Student: The target is the S1 motif domain of small ribosomal subunit protein bS1 from Rhodopseudomonas palustris: NEKVFGVIFNQVKGGFTVDLDGAVAFLPRSQVDIRPIRDVAPLMNNSQPFQILKMDRRRGNIVVSRR

The starting antibody Fv, numbered sequentially along each chain, is: VH: EVQLVESGGGLVRPGRSLRLSCTVSGFTSRFSLTSWVRQAPGKGLEWISFIRKFGSDVTKEYAASVKGRFTISRDDSKNIAYLQMNSLKTEDTAVYYCTRAEVTFTEDTPLMSFAVWGQGTTVTVSS VL: DIQMTQSPSSLSASVGDRVTITCRTSQDDDDSVAWYQQKPGKAPKLLIFDTDKLNTGVPSRFSGSGSGTVFTLTISSLQPEDFAAYYCQQSYGYPGTFGQGTRLEIK

Structure prediction before any mutation:
């Protein structure tokens, strides 16, 4: 629902993990860009804006998009 | 690396209160979730509480065995987490560990594991 | 709440043996486990997360597997330092429920 800044730091099944400065979120591979991206290395370890798609504070289930 | 040191354990009588502290050092931005796990003498591990902060959101959860009696909190300015234990019972006798959870994902499913543990502090509740 | 049941509750084995510890969850599908080692008087140590992923610094003789409701920890060739208690933990969301433990002793 809202825009936050984060850093992509690891690759996992189906996407990536993003450090939101206090929580870890999931970035689906389809949500990295509107176009397919084969090399994500330039995007890693840099602060970037993300939009929160889903948030369950109790379970820590946070899903973000970079699109 | 993240390091955790517990303190505040001791011998107390049933019905009394005790506050445990967990001092956190090291880089912790990805490990914002602090948890307490206890182990009664000769018994297994029992998760009892966690606290997580994300922006202005603070989430606290408790195991049924301690809900209503224990309160978890943290003071970020001192990098300390606390477990306030009220109305202590003899069955609360245990070694109390402070932990930091790592969160990762498999697809959109979050997975938590307790990656960093303190050395534990012992609480004995007896008459 | 998810219940985690380990078997066996205790096990005697010799250095060099292959051992397997089983953890069963009360709910199937979408589950994953972590495994911990605990030596007497010490805090637990994370061995395996997400069912089969080895934590940094853990010897490769440790491995995990499983799906659905049944998960295993295997030690391919026991070393003297492996005699300890082992716990599985349900790792999906909060809170992580632990199994009751398996004590691995020297024969």
């Amino acid at each position: 629902n809202e825009k936050v800044f984060g850093v992509i730091f690891n690759q996992v099944k189906g996407g990536f993990t993003v450090d939101l400065d206090g929580a870890v979120a999931f970035l689906p591979r389809s949500q990295v860009d509107i176009r397919p991206i084969r090399d994500v290395a330039p995007l890693m370890n840099n602060s970037q804006p993300f939009q929160i798609l889903k948030m369950d504070r109790r379970r820590g289930n946070i899903v973000v998009s970079r699109r | 690396e993240v390091q955790l040191v517990e303190s505040g354990g001791g011998l107390v009588r049933p019905g009394r209160s005790l506050r445990l502290s967990c001092t956190v050092s090291g880089f912790t931005s990805r490990f914002s979730l602090t948890s307490w796990v206890r182990q009664a003498p000769g018994k297994g591990l029992e998760w009892i509480s966690f606290i997580r902060k994300f922006g202005s959101d603070v989430t606290k959860e408790y195991a049924a065995s301690v809900k209503g009696r224990f309160t978890i909190s943290r003071d970020d300015s001192k990098n300390i987490a606390y477990l306030q234990m009220n109305s202590l019972k003899t069955e609360d006798t245990a070694v109390y560990y402070c932990t930091r959870a790592e969160v990762t994902f498999t697809e959109d499913t979050p997975l938590m594991s307790f990656a960093v543990w303190g050395q534990g502090t012992t609480v004995t509740v007896s008459s | 709440d998810i219940q985690m049941t380990q078997s066996p509750s205790s096990l005697s084995a010799s250095v060099g043996d292959r051992v397997t510890i089983t953890c069963r969850t009360s709910q199937d599908d979408d589950d994953s486990v972590a495994w911990y080692q605990q030596k007497p008087g010490k805090a637990p140590k994370l061995l395996i997360f997400d069912t089969d992923k080895l934590n940094t610094g853990v010897p490769s003789r440790f491995s995990g597997s499983g799906s659905g409701t049944v998960f295993t920890l295997t030690i391919s060739s026991l070393q003297p330092e492996d005699f300890a208690a082992y716990y599985c933990q349900q790792s999906y969301g909060y809170p992580g429920t632990f199994g009751q433990g398996t004590r691995l002793e020297i024969k």

Tutor: None of these binders has been made or tested; structures and binding effects alike are predictions.

Student: Changing F to Y at heavy-chain position 105 would impair recognition of the target. True?

Tutor: Not true; predicted recognition improves greatly. This CDR-H3 ring still lies against target V24, A25 and F26, but now also reaches T17 and hydrogen-bonds to the backbone of V24 and I62. The added hydroxyl probably anchors it. This mutant becomes the parent.

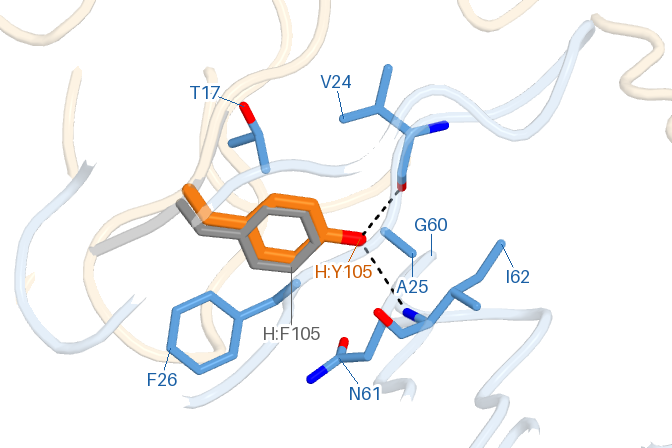
Heavy-chain F to Y at 105 near target V24, F26 and I62, with the old side chain gray, the new orange and the target blue. Each close-up shows one of several predicted models, with close polar atoms joined by dashes; only those that persist from model to model count as bonds in the text.

Student: Would you expect heavy-chain K to G at 53, Y to I at 105 and E to S at 107 to destabilise the complex?

Tutor: Yes, it is likely much destabilised, and no reliable pose emerges. In the parent, heavy-chain K53 only grazes target G22, while E107 contacts target K13. Losing the tyrosine's ring and hydroxyl is my suspect, though it isn't isolated.

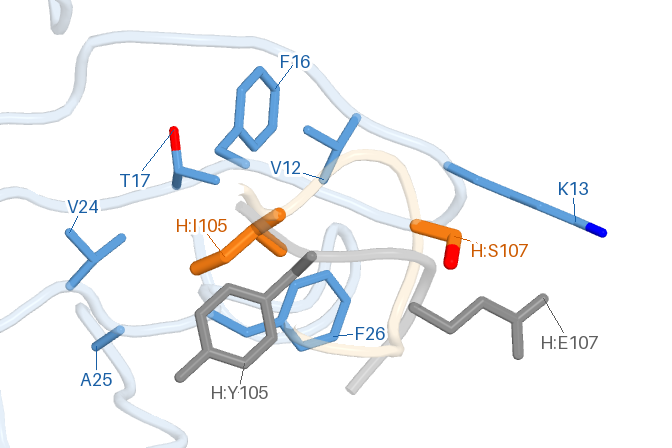
Heavy-chain Y to I at 105 and E to S at 107, overlaid on the parent's pose near target K13, V24 and F26.

Student: Is the mutant with heavy-chain S to N at 32, E to N at 107 and P to L at 110 predicted to bind better?

Tutor: No, predicted comparable, so the parent stays. Position 32 remains peripheral, and leucine covers target G60 and N61 as proline does. Position 107 keeps its hydrogen bond to target K13, which joins two backbones and needs no particular side chain.

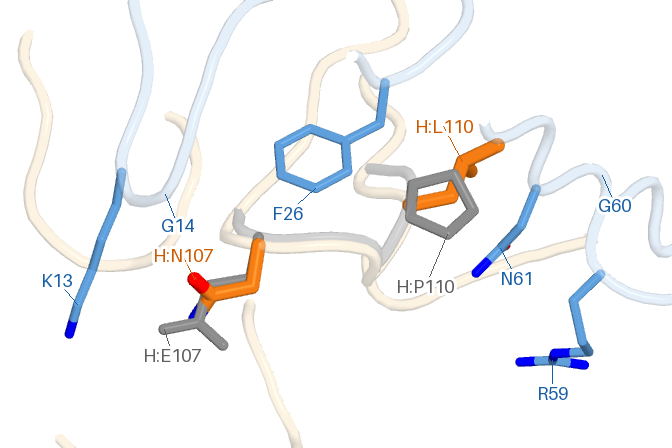
Heavy-chain P to L at 110 and E to N at 107 near target K13, G60 and N61.

Student: Heavy-chain S to V at 29 and F to W at 54, with light-chain Y to T at 94, would impair recognition. True?

Tutor: True, predicted recognition is impaired. Valine cannot make serine's hydrogen bond to target D19, and threonine gives up tyrosine's contact with target G60. Tryptophan still fits against target L20, A23, M55 and I62, so the two losses seem likelier causes.

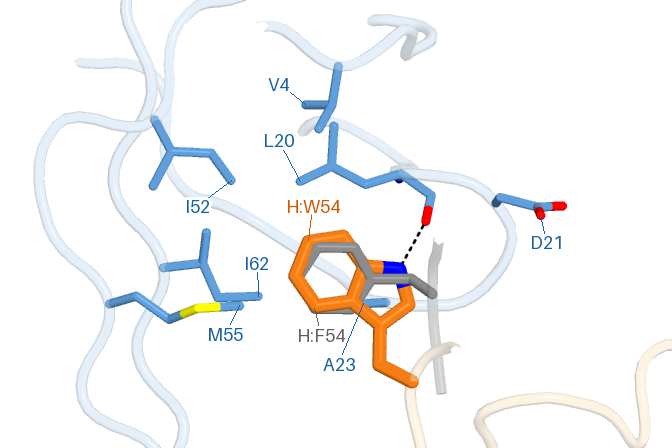
Heavy-chain F to W at 54 among target L20, A23, M55 and I62.

Student: Would heavy-chain T to L at 109 destabilise the complex?

Tutor: No, stability likely stays the same. Neither residue makes lasting contact with the target.

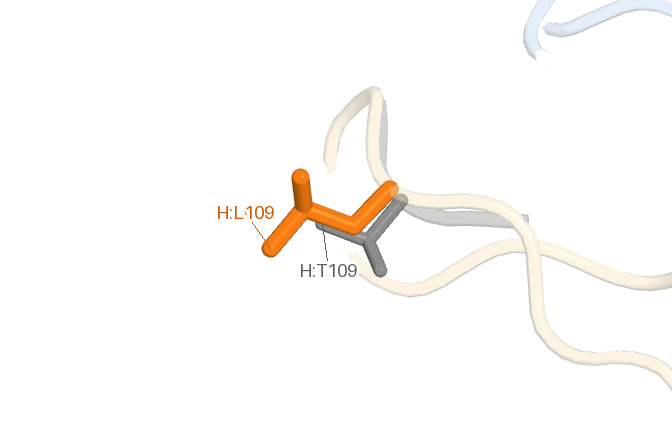
Heavy-chain T to L at 109, with no target residue close enough to draw.

Student: Is heavy-chain R to K at 52 predicted to give a better binder?

Tutor: No, predicted far worse. Lysine keeps the charge and the hydrogen bond to the backbone of target G60, though heavy-chain P110 loses contact with that glycine. Arginine's broad, flat tip may matter, but the contacts hardly explain so large a drop.

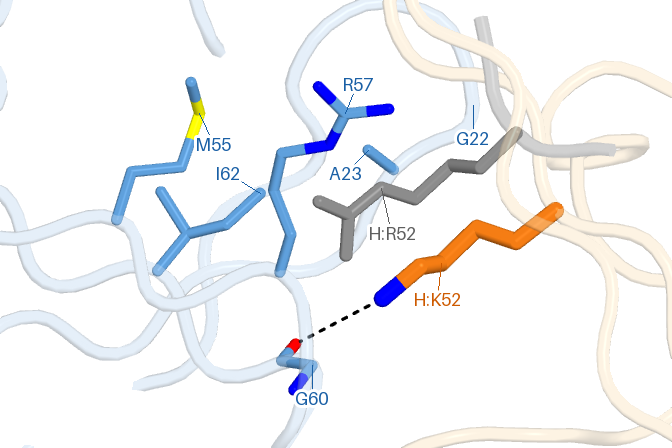
Heavy-chain R to K at 52 near target R57, G60 and I62.

Student: Heavy-chain S to N at 56 and P to N at 110, with light-chain Y to D at 92, would impair recognition. True?

Tutor: True, predicted recognition suffers badly. Heavy-chain N110 hydrogen-bonds to target G60 and N61, but light-chain 92 lets go of target R59. The pose shifts, and heavy-chain Y105 loses its bond to target V24. New hydrogen bonds apparently don't repay that disruption.

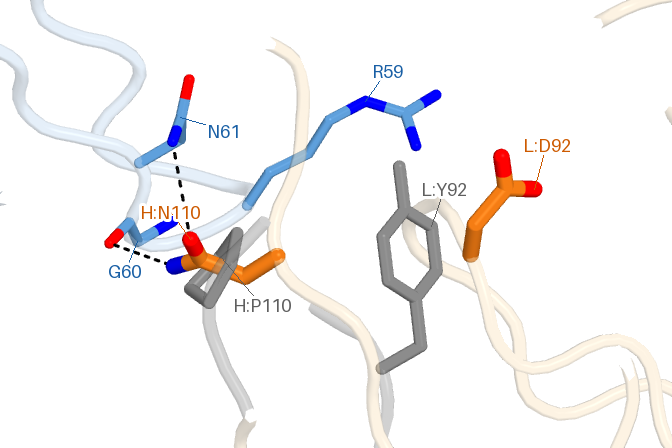
Heavy-chain P to N at 110 and light-chain Y to D at 92 near target R59, G60 and N61.

Student: Would heavy-chain S to N at 56 alone destabilise the complex?

Tutor: No, stability is likely unchanged, with neither residue engaging the target. That points to the other two changes for the previous loss.

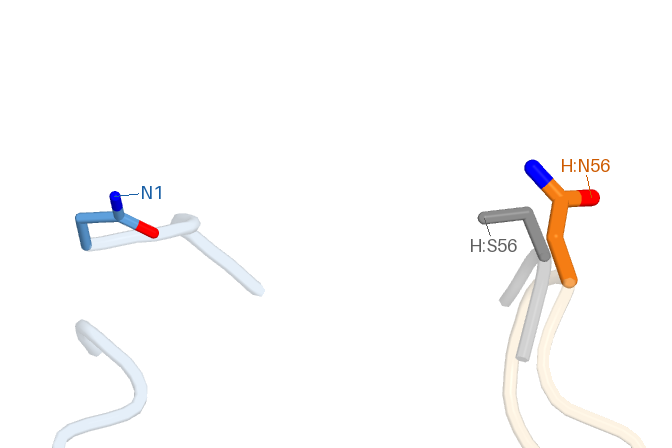
Heavy-chain S to N at 56 with target N1.

Student: Are heavy-chain F to L at 31 and Y to H at 105, with light-chain Y to V at 92, predicted to improve binding?

Tutor: No, predicted much worse. Leucine gains contacts with target F9, D19, G22 and V24. However, histidine touches only target T17 and F26, losing both backbone hydrogen bonds, and valine scarcely reaches target R59. Either tyrosine's removal could be responsible.

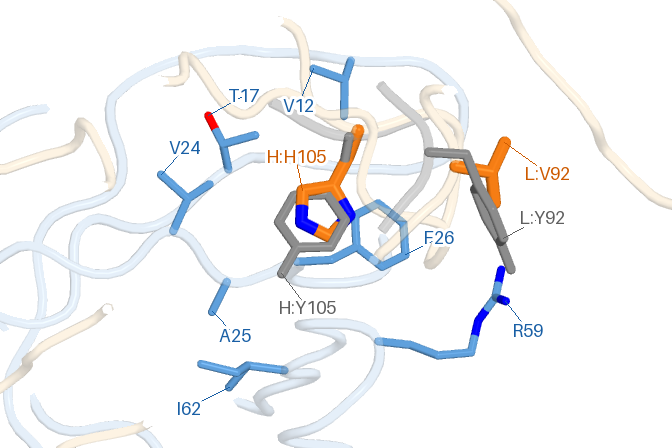
Heavy-chain Y to H at 105 and light-chain Y to V at 92 near target T17, F26 and R59.

Student: Heavy-chain P to L at 110 alone would impair recognition. True?

Tutor: Not true; predicted recognition stays steady. Both nonpolar side chains rest on target G60 and N61, so proline's rigid ring seems dispensable. The parent stays.

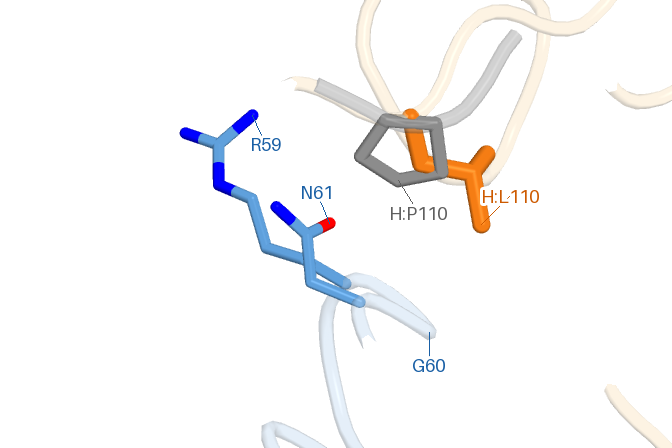
Heavy-chain P to L at 110 beside target G60 and N61.

Student: Would heavy-chain P to G at 110, with light-chain Y to L at 92 and G to L at 93, destabilise the complex?

Tutor: Yes, likely by a lot. Both leucines contact target R59, and the one at 93 adds a backbone hydrogen bond to target R58. But glycine leaves target G60 and only brushes N61. Lost packing, a looser loop or the missing aromatic ring could each contribute.

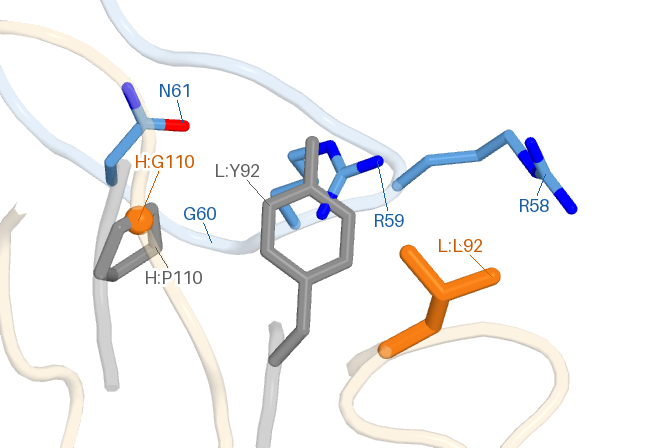
Heavy-chain P to G at 110 and light-chain Y to L at 92 near target R59, G60 and N61.

Student: Is heavy-chain T to Q at 104 predicted to bind better?

Tutor: No, predicted far worse, with no dependable pose. Threonine only skims target V12 and T17, so its contacts don't explain this. Its branched side chain might help shape the loop carrying heavy-chain Y105.

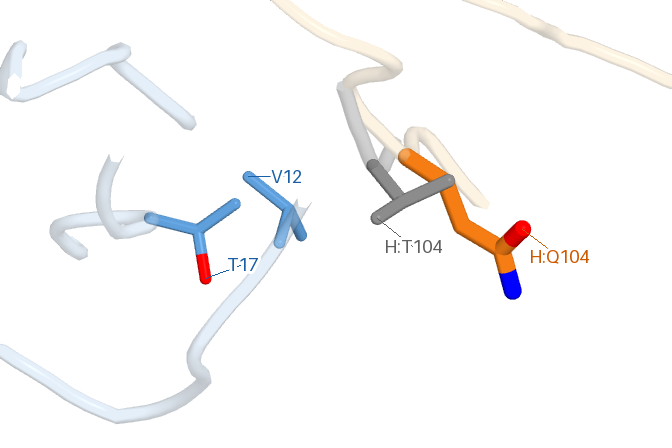
Heavy-chain T to Q at 104 near target V12 and T17.

Student: Heavy-chain F to K at 31, D to E at 108 and P to L at 110 would impair recognition. True?

Tutor: Not true; predicted recognition improves. Lysine meets the acidic target D21, where phenylalanine had no stable contact. Glutamate keeps aspartate's contacts with target F26 and N61 and its salt bridge to K54, while its extra length reaches V63. Light-chain Y94 also gains a backbone bond to target R59. Leucine alone is neutral, which suggests the gain involves 31, 108 or both. All three changes enter the new parent.

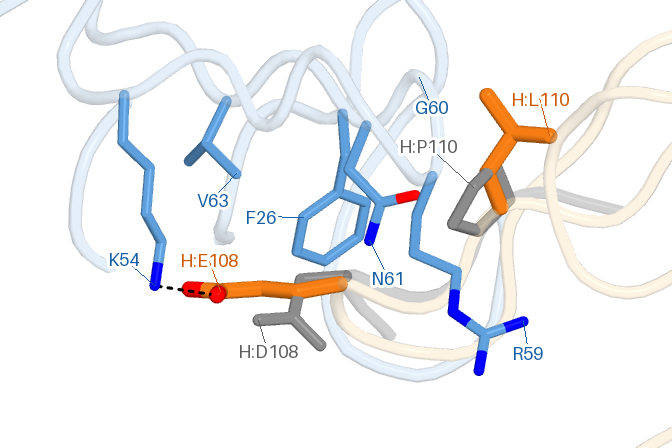
Heavy-chain D to E at 108 and P to L at 110 near target F26, K54, N61 and V63.

Student: Would heavy-chain E to N at 107 destabilise the complex?

Tutor: No, stability likely holds. The backbone bond to target K13 survives, and heavy-chain T106 takes over the packing against that lysine. The negative charge appears unnecessary, but the parent stays.

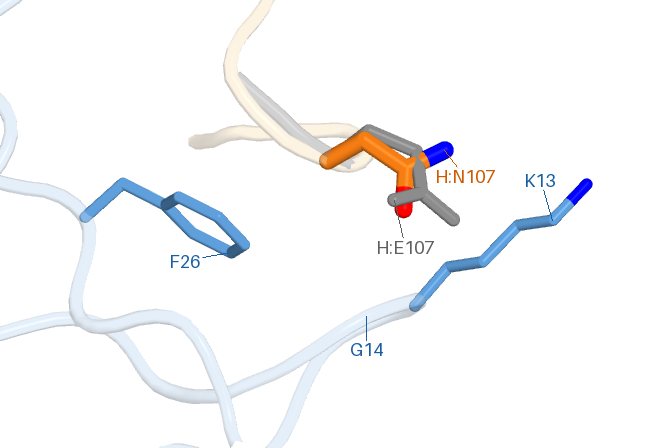
Heavy-chain E to N at 107 beside target K13.

Student: Is the mutant with heavy-chain L to W at 33, F to W at 54 and E to N at 107 predicted to bind better?

Tutor: No, predicted comparable. Position 33 stays marginal and 107 keeps its backbone bond. Tryptophan at 54 fills much the same hydrophobic patch as phenylalanine and hydrogen-bonds to the backbone of target L20. Meanwhile, heavy-chain R52 switches its bond from target G60 to R57, so gains and losses may cancel.

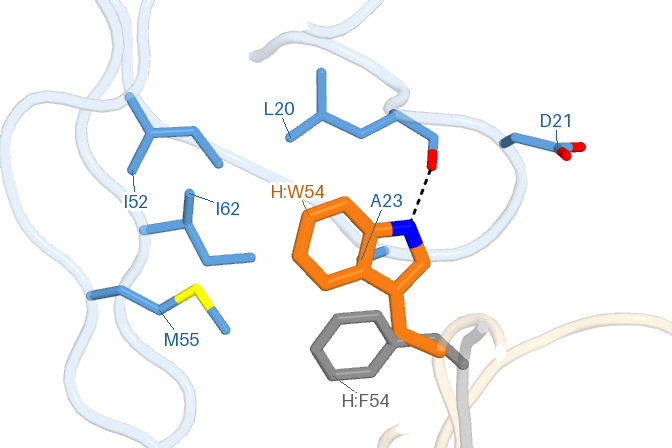
Heavy-chain F to W at 54 near target L20, M55 and I62, with the parent overlaid on the new pose.

Student: Light-chain Y to T at 94 alone would impair recognition. True?

Tutor: True, predicted recognition weakens. Threonine hydrogen-bonds to the backbone of target R58, but gives up the backbone bond to R59 and the packing on G60. A broad ring probably covers that exposed glycine better. This may also help explain the earlier loss involving this change.

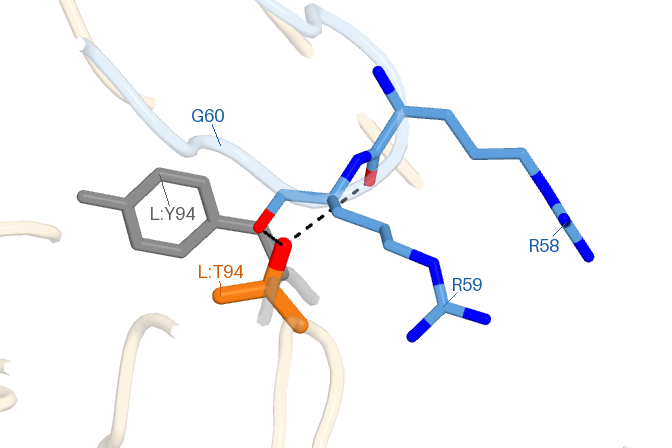
Light-chain Y to T at 94 near target R58, R59 and G60.

Student: Which design is best overall?

Tutor: The last parent, carrying heavy-chain F to K at 31, F to Y at 105, D to E at 108 and P to L at 110. It is predicted to bind far better than the start, with moderate confidence in its interface: VH: EVQLVESGGGLVRPGRSLRLSCTVSGFTSRKSLTSWVRQAPGKGLEWISFIRKFGSDVTKEYAASVKGRFTISRDDSKNIAYLQMNSLKTEDTAVYYCTRAEVTYTEETLLMSFAVWGQGTTVTVSS VL: DIQMTQSPSSLSASVGDRVTITCRTSQDDDDSVAWYQQKPGKAPKLLIFDTDKLNTGVPSRFSGSGSGTVFTLTISSLQPEDFAAYYCQQSYGYPGTFGQGTRLEIK

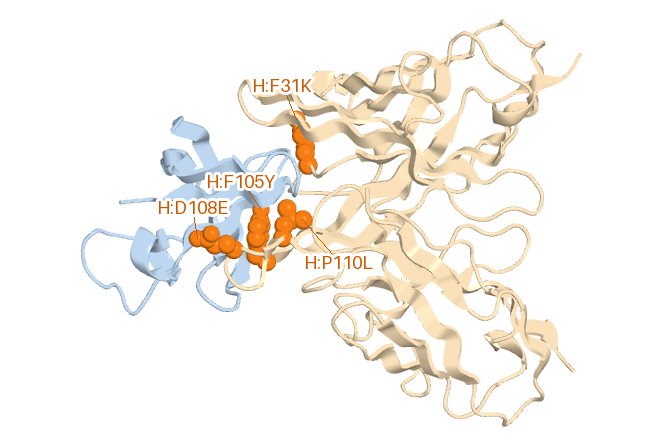
The final complex, with the target pale blue, the binder pale orange and changed side chains as orange spheres.

Student: What does this target want from a binder?

Tutor: The predictions most clearly favor tyrosine at heavy-chain 105, packing on target V24 to F26 and bonding to exposed backbone. In that chain they also favor arginine at 52, an aromatic at 54 against the hydrophobic patch, and proline or leucine at 110. Glutamate at 108, pairing with target K54, and lysine at 31, near target D21, are supported only in combination. Light-chain tyrosines at 92 and 94 suit the target's R59 and G60 loop, with firmer evidence for 94.

Heavy-chain 56, 107 and 109 tolerate the changes tried. The predictions argue against lysine at heavy-chain 52, glutamine at heavy-chain 104, threonine at light-chain 94, and trading those interface tyrosines for new contacts elsewhere.